The target is the acyl carrier protein of Pseudoramibacter alactolyticus.

Target sequence: MDVMERLGDLIGENYNLDHVELREDTRLIEDLHLDSLDMVEMVVEIEDAFDIVIPEEKMEAMENIGDVVGVIEALSGK

Starting binder sequence: SLSEEERERIAEYVAEARTILEELIERADSPEEVRTIKEMILELLPALRAKSPEALKRLLEQSEAFEASI

Predicted starting complex, target first:
């Protein structure tokens, strides 16, 4: 299962967004309405699901789903 | 294995922390207070990574103490 599909399942289940089709340009705050606490919780869930550790500076730079996918692919590439 | 009780305590503490942090954001009056709230939110990260009800409870207590001070 690719990263986008796994991420969509995770976000849909944990934030009641099953009805939302995620695209790379889908914005985390503006489109998905995630606040700062949501972001911290989501990062931990992603780290657990993909067995990675996301550095804080990458977390702060994530604006859309494409950013999240890129971070996951870079950190899980081995 | 991790008990259902521990998972429920974590969920409860996170829900309580969210309520307090939302109230702190509404009451914050200065850049200093806003910065303190952001630091509290970021401190949830290691507690959530550790899946530690005790660490989350300590952060909840700190949030309550800060709320009382402003």

All structures here were modeled, and every effect on binding is a prediction drawn from them, not a measurement.

The first design carried R18Y+L42I. Binder R18, in helix 1, had formed salt bridges with target D35, D38 and E41 and lain against L37, while binder L42, in helix 2, had only grazed target E56. Should these mutations be adopted, the model predicted, the target would be held far more weakly. No reliable pose emerged. Tyrosine probably could not replace arginine's charge among those acids, though L42I may have contributed.

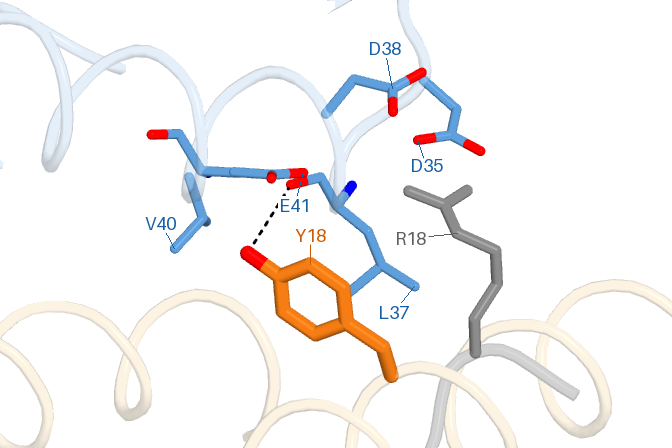
R18Y laid onto the earlier pose near target D35, L37, D38 and E41, with the old side chain gray, the new one orange and target residues blue. Only one of the repeated predictions is pictured each time, with dashes for its possible hydrogen bonds; some don't hold up in repeat predictions, and the text doesn't count them.

E4P+S30T changed a helix 1 position and a loop position, neither in steady contact with the target. In the computational screen, the pair was predicted to leave binding about unchanged. The new residues also stayed clear of the target, which likely explained the tolerance. Neither was kept.

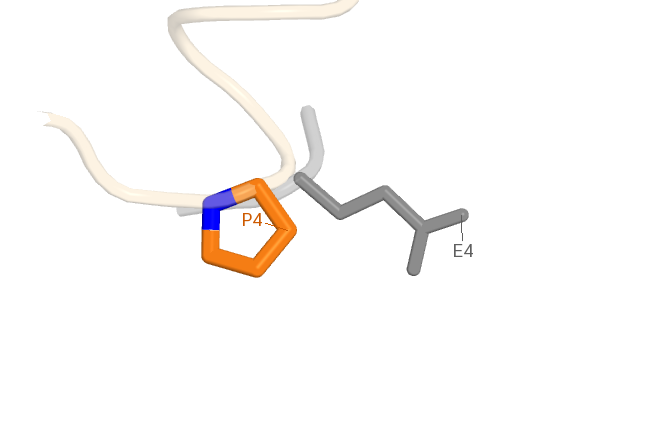
E4P, with no target residue near enough to draw.

E22K reversed a charge in helix 1, where binder E22 had sat near the like-charged target D35. The change was roughly neutral for predicted binding. K22 formed a salt bridge with D35, but this apparently better pairing brought no clear gain, and the starting design was retained.

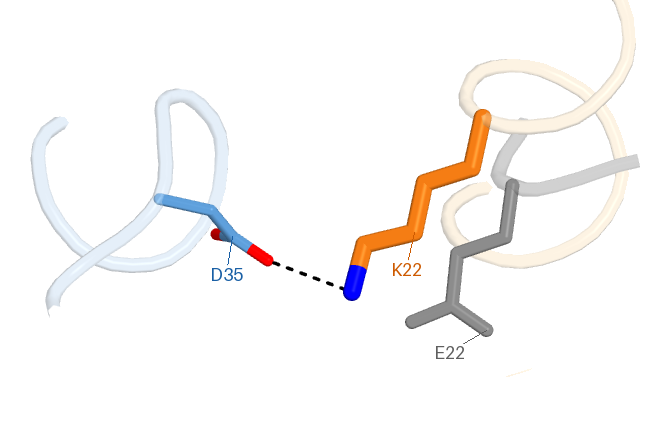
E22K beside target D35.

L44Q+K51H replaced binder L44, which rested on target L37 from helix 2, and the loop residue K51, which paired with target D48. As a result, computed affinity fell sharply. The binder could not be placed with confidence. A weakened hydrophobic contact, a lost positive charge or both could have been responsible.

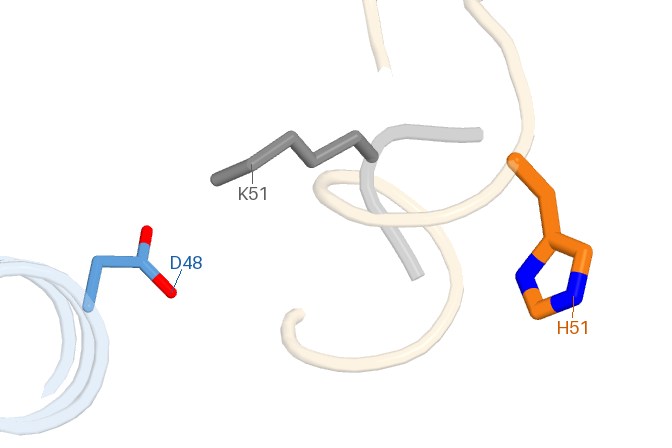
K51H laid onto the earlier pose near target D48.

In R49Q+K51P, binder R49 of helix 2 had made a salt bridge with target E47 and a hydrogen bond to the backbone of I54, and binder K51 had paired with target D48. With these mutations, the modeled association seemed to deteriorate. No dependable pose was found, plausibly because neither replacement offered a positive charge to these acids.

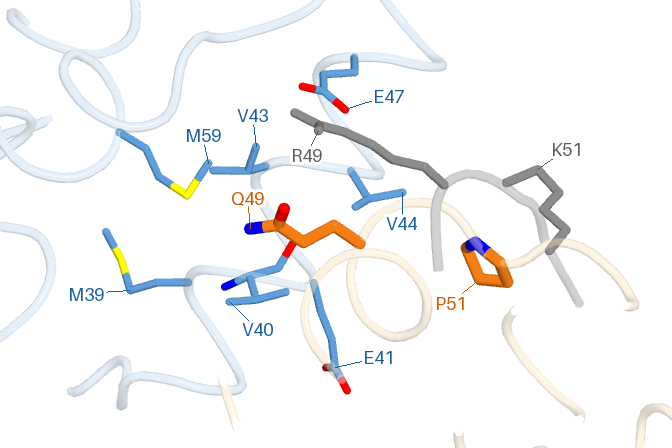
R49Q+K51P laid onto the earlier pose near target V44, E47 and M59.

P46A altered a helix 2 residue with no steady target contact. The prediction placed it above the starting design, and it became the best design so far. A46 made no lasting contact either, but binder L21, E22 and I41 now met target L37, with I41 leaving target S36. Removing a proline may have regularized the helix and reseated the binder.

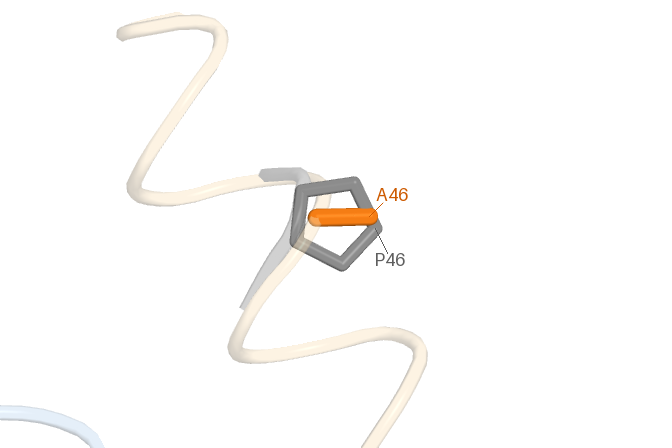
P46A, with no target residue within drawing range.

L21V+R49H was built on the P46A design. Binder L21, in helix 1, had leaned on target L37, and binder R49 had held target E47 and I54. Were the pair adopted, the target was expected to be held much more weakly. The model gave no trustworthy pose. Both replacements were shorter and histidine is mostly uncharged, so either could have broken a useful contact.

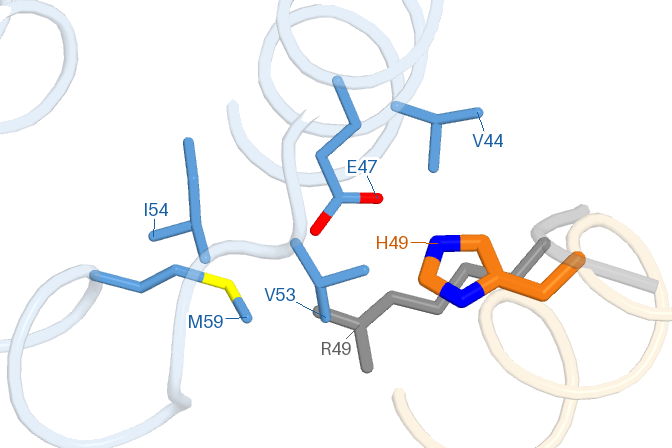
R49H laid onto the earlier pose near target E47 and I54.

R49E changed only the arginine that bonded to target E47 and the I54 backbone. It was predicted to weaken binding greatly. E49 found no steady partner and the pose shifted. Binder L21 and I41 left target L37, and binder R18 lost target D35, while binder I25 met target V40 and binder K38 met target V44 and E47. Glutamate probably repelled E47, and it could not donate arginine's hydrogen bond.

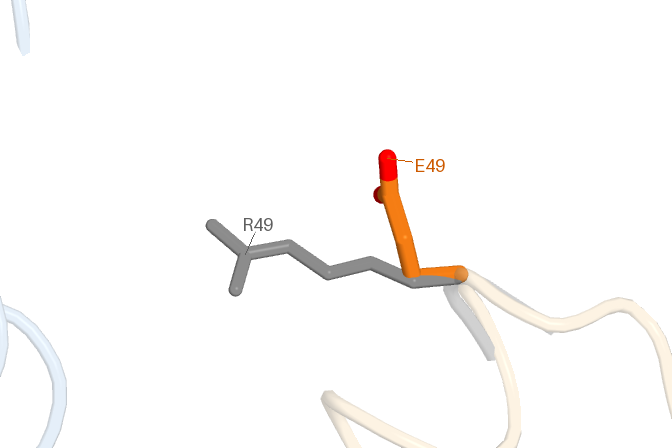
R49E, with the old binder laid onto the new pose and no target residue near enough to draw.

E22V+L44E replaced binder E22, then near target D35 and against L37, and binder L44, which now rested on target V40. The change hurt predicted binding badly. The binder took a different pose, with V22 brushing target V53 and P55 and E44 making no steady contact. An acid facing a hydrophobic patch was a plausible cause, though it was not tested alone.

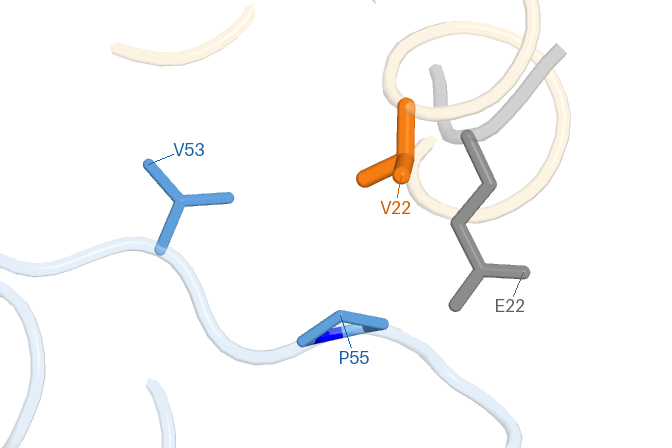
E22V, with the old binder laid onto the new pose, near target V53 and P55.

R18V+L42I revisited binder R18, still engaged with target D35, L37, D38 and E41, and binder L42, now lying against target E56. Computed affinity decreased steeply as a result, and no pose was convincing. Valine lacked arginine's reach and charge, but L42I again prevented assigning the loss to position 18 alone.

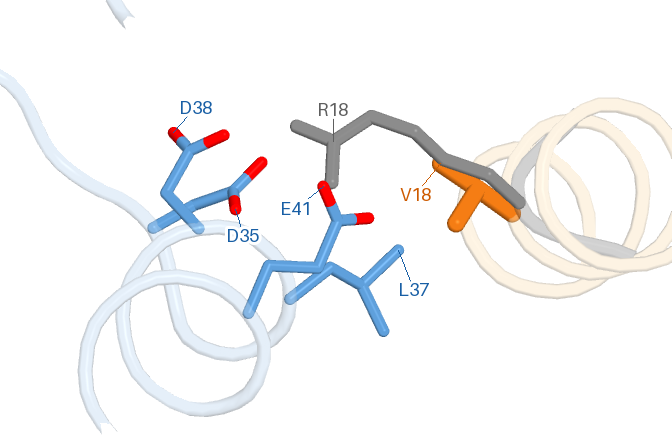
R18V laid onto the earlier pose near target D35, L37, D38 and E41.

V14Q+E22K changed two helix 1 residues. Binder V14 had scarcely reached target E41, and binder E22 lay by target D35 and L37. With this pair, the modeled association seemed to improve, and it became the best design so far. Q14 hydrogen-bonded to E41, and K22 bridged to target D35 and D38 while staying against L37. Binder R18 gave up those aspartates and settled against E41. Binder I41 gained target S36 and V40, and binder L44 lost V40. The acids may have been better shared among binder side chains. E22K alone had been neutral before P46A, so the gain could have come from Q14 or from the combination.

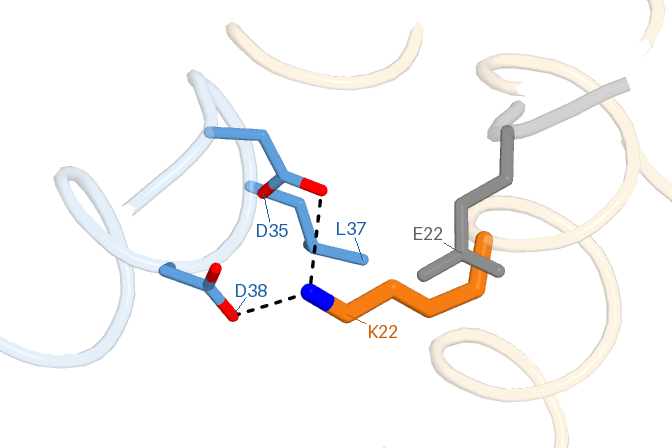
E22K beside target D35, L37 and D38.

R18L+L45F was made on that new design. Binder R18 had lain along target L37 and E41, pairing with the latter's charge, and binder L45, in helix 2, had sat on target V40 and M59. The prediction put it far below the best design so far. L18 kept the nonpolar contacts but lost the salt bridge, and F45 additionally reached target V43 and V44. Binder I25 gained target L37, while binder I41 lost V40. The extra hydrophobic contact may not have offset the missing charge, or the ring may have been too bulky.

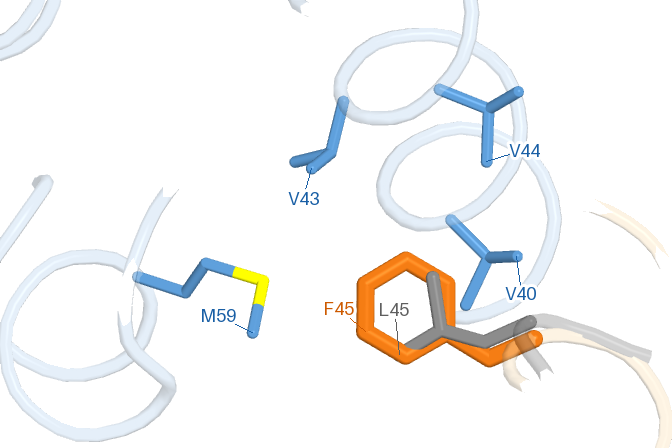
L45F among target V40, V43, V44 and M59.

L21N replaced the binder leucine resting on target L37. Should it be adopted, the model indicated, the target would be held far less tightly. N21 hardly reached L37, and the binder adopted another pose. A small polar amide was probably a poor cover for that leucine.

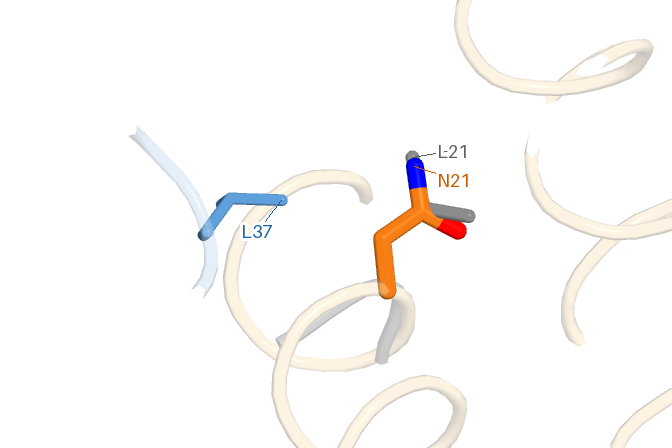
L21N, with the old binder laid onto the new pose, near target L37.

R18H+K51E changed binder R18, in contact with target L37 and E41, and binder K51, the partner of target D48. The screen predicted much weaker binding. H18 kept only L37, and E51 had no steady contact. As the pose shifted, binder Q14, L21 and K22 lost target E41, L37 and D38 respectively, and binder I25 moved onto target S36, L37 and V40. Losing positive charge at both ends of an acidic surface likely unseated the binder.

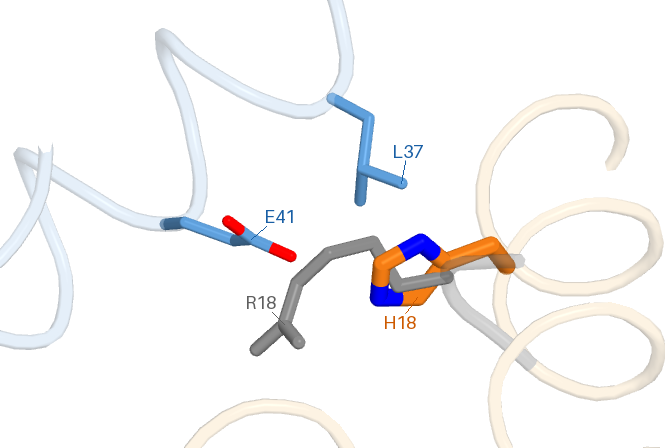
R18H beside target L37 and E41.

E16A+K38D altered binder E16 in helix 1 and K38 in helix 2, neither steadily touching the target. The change helped predicted binding and was carried forward. A16 remained out of contact, and the binder's new D38 only skimmed target S36. The contacts did not explain the gain, and neither mutation could be credited alone.

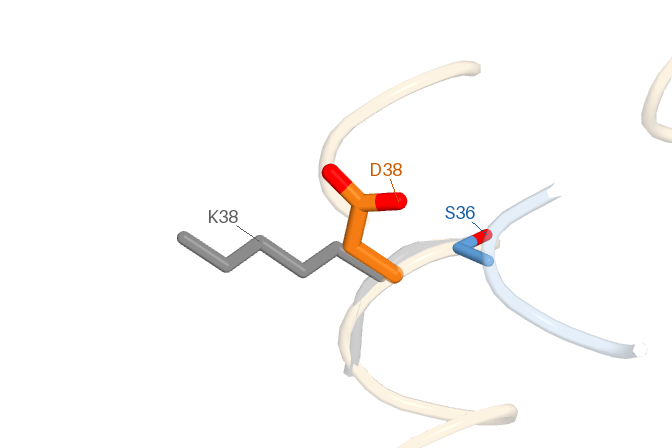
K38D near target S36.

D38R+L42F replaced that binder aspartate near target S36, along with binder L42, which by then had no steady contact. As a result, computed affinity decreased. R38 found no partner, and F42 lay against target E56. The cause was unclear, but added positive charge was evidently no guarantee of improvement.

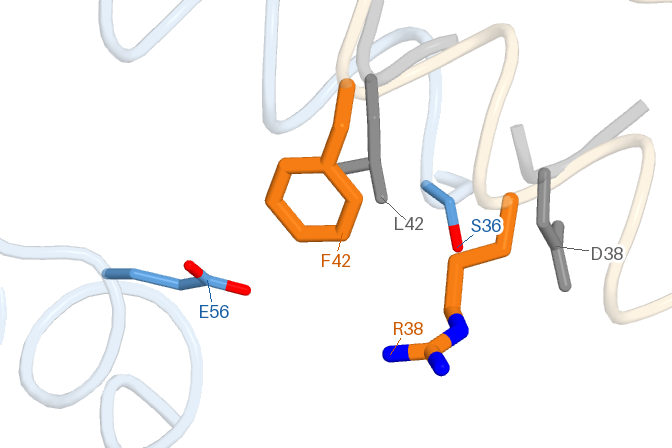
D38R+L42F near target S36 and E56.

K22N+R49G replaced binder K22, which engaged target D35, D38 and L37, and binder R49, which held target E47 and I54. With these mutations, the modeled association seemed to deteriorate severely, leaving no credible pose. Both positions lost their charge, and glycine may also have loosened helix 2.

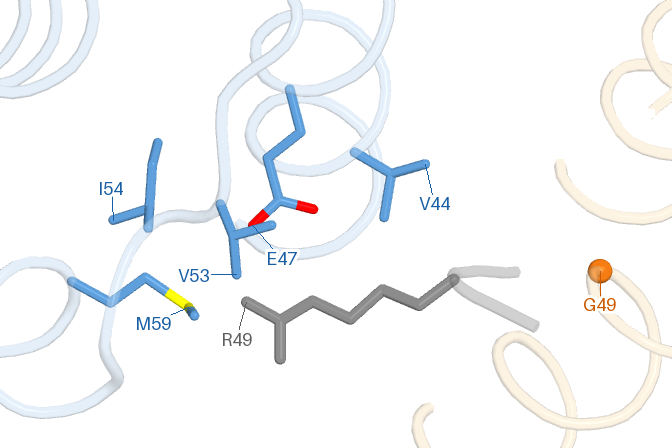
R49G laid onto the earlier pose near target E47 and I54.

I41Y+R49Y changed binder I41, nestled against target S36, L37 and V40 from helix 2, and the same arginine at target E47 and I54. The prediction placed it far below the best design so far, without a reliable pose. Y41 may have crowded its site, and Y49 could not form a salt bridge.

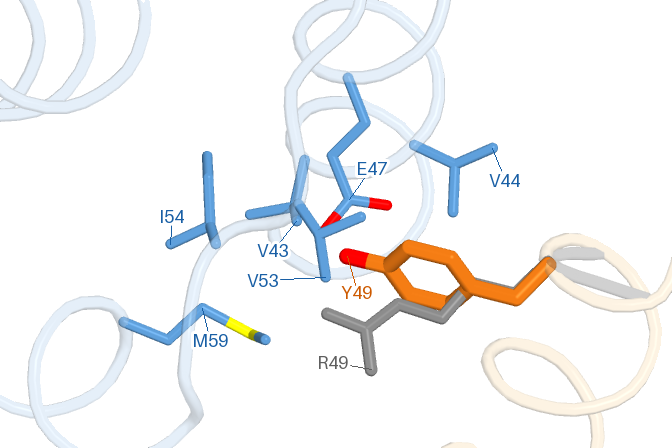
R49Y laid onto the earlier pose near target V44, E47 and I54.

R18P replaced the binder arginine lying on target L37 and paired with E41. Were it adopted, the target was expected to be held much more weakly. The binder could not be confidently positioned. Proline removed the charge, as had every substitution here, and probably also distorted helix 1.

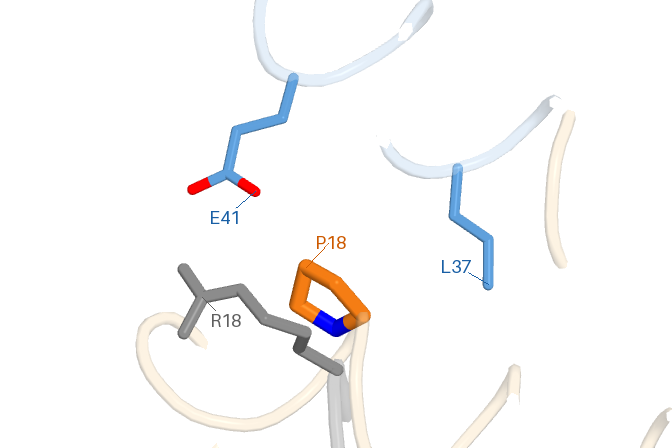
R18P laid onto the earlier pose near target L37 and E41.

The best design overall carried V14Q+E16A+E22K+K38D+P46A. It was predicted to bind far better than the starting design, with a confidently modeled interface.

Final binder sequence: SLSEEERERIAEYQAAARTILKELIERADSPEEVRTIDEMILELLAALRAKSPEALKRLLEQSEAFEASI

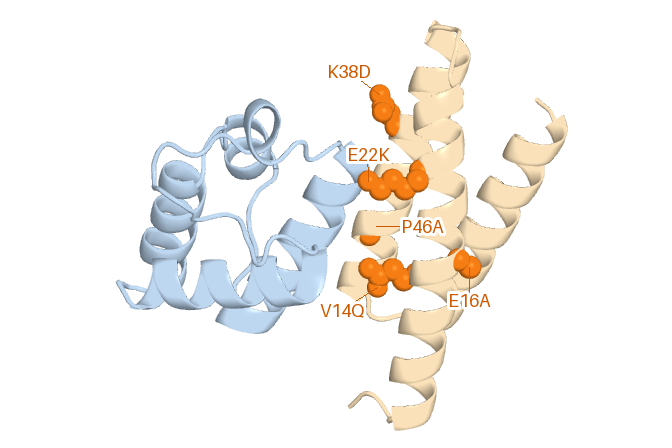
The final complex, with the target pale blue, the binder pale orange and side chains that differ from the start as orange spheres.

The predictions favored a binder that covered the target's hydrophobic patch with aliphatic side chains: L21 on target L37, I41 on target S36, L37 and V40, L45 on target V40 and M59, and L48 on target V44. Around that patch, they favored long basic residues facing the acids: K22 at target D35 and D38, R18 at target E41, R49 at target E47 and the I54 backbone, and K51 at target D48. Binder Q14 added a hydrogen bond to target E41, and alanine was preferred to proline at binder position 46.

The clearest things to avoid were proline at binder position 18, a small polar residue at 21 and an acid at 49, each unfavorable on its own. Every design that replaced R18, R49 or K51 fared worse. So did those with aromatic rings at 41 or 45 or polar residues at 44, although those mutations, like the ones at 51, were only tested in pairs.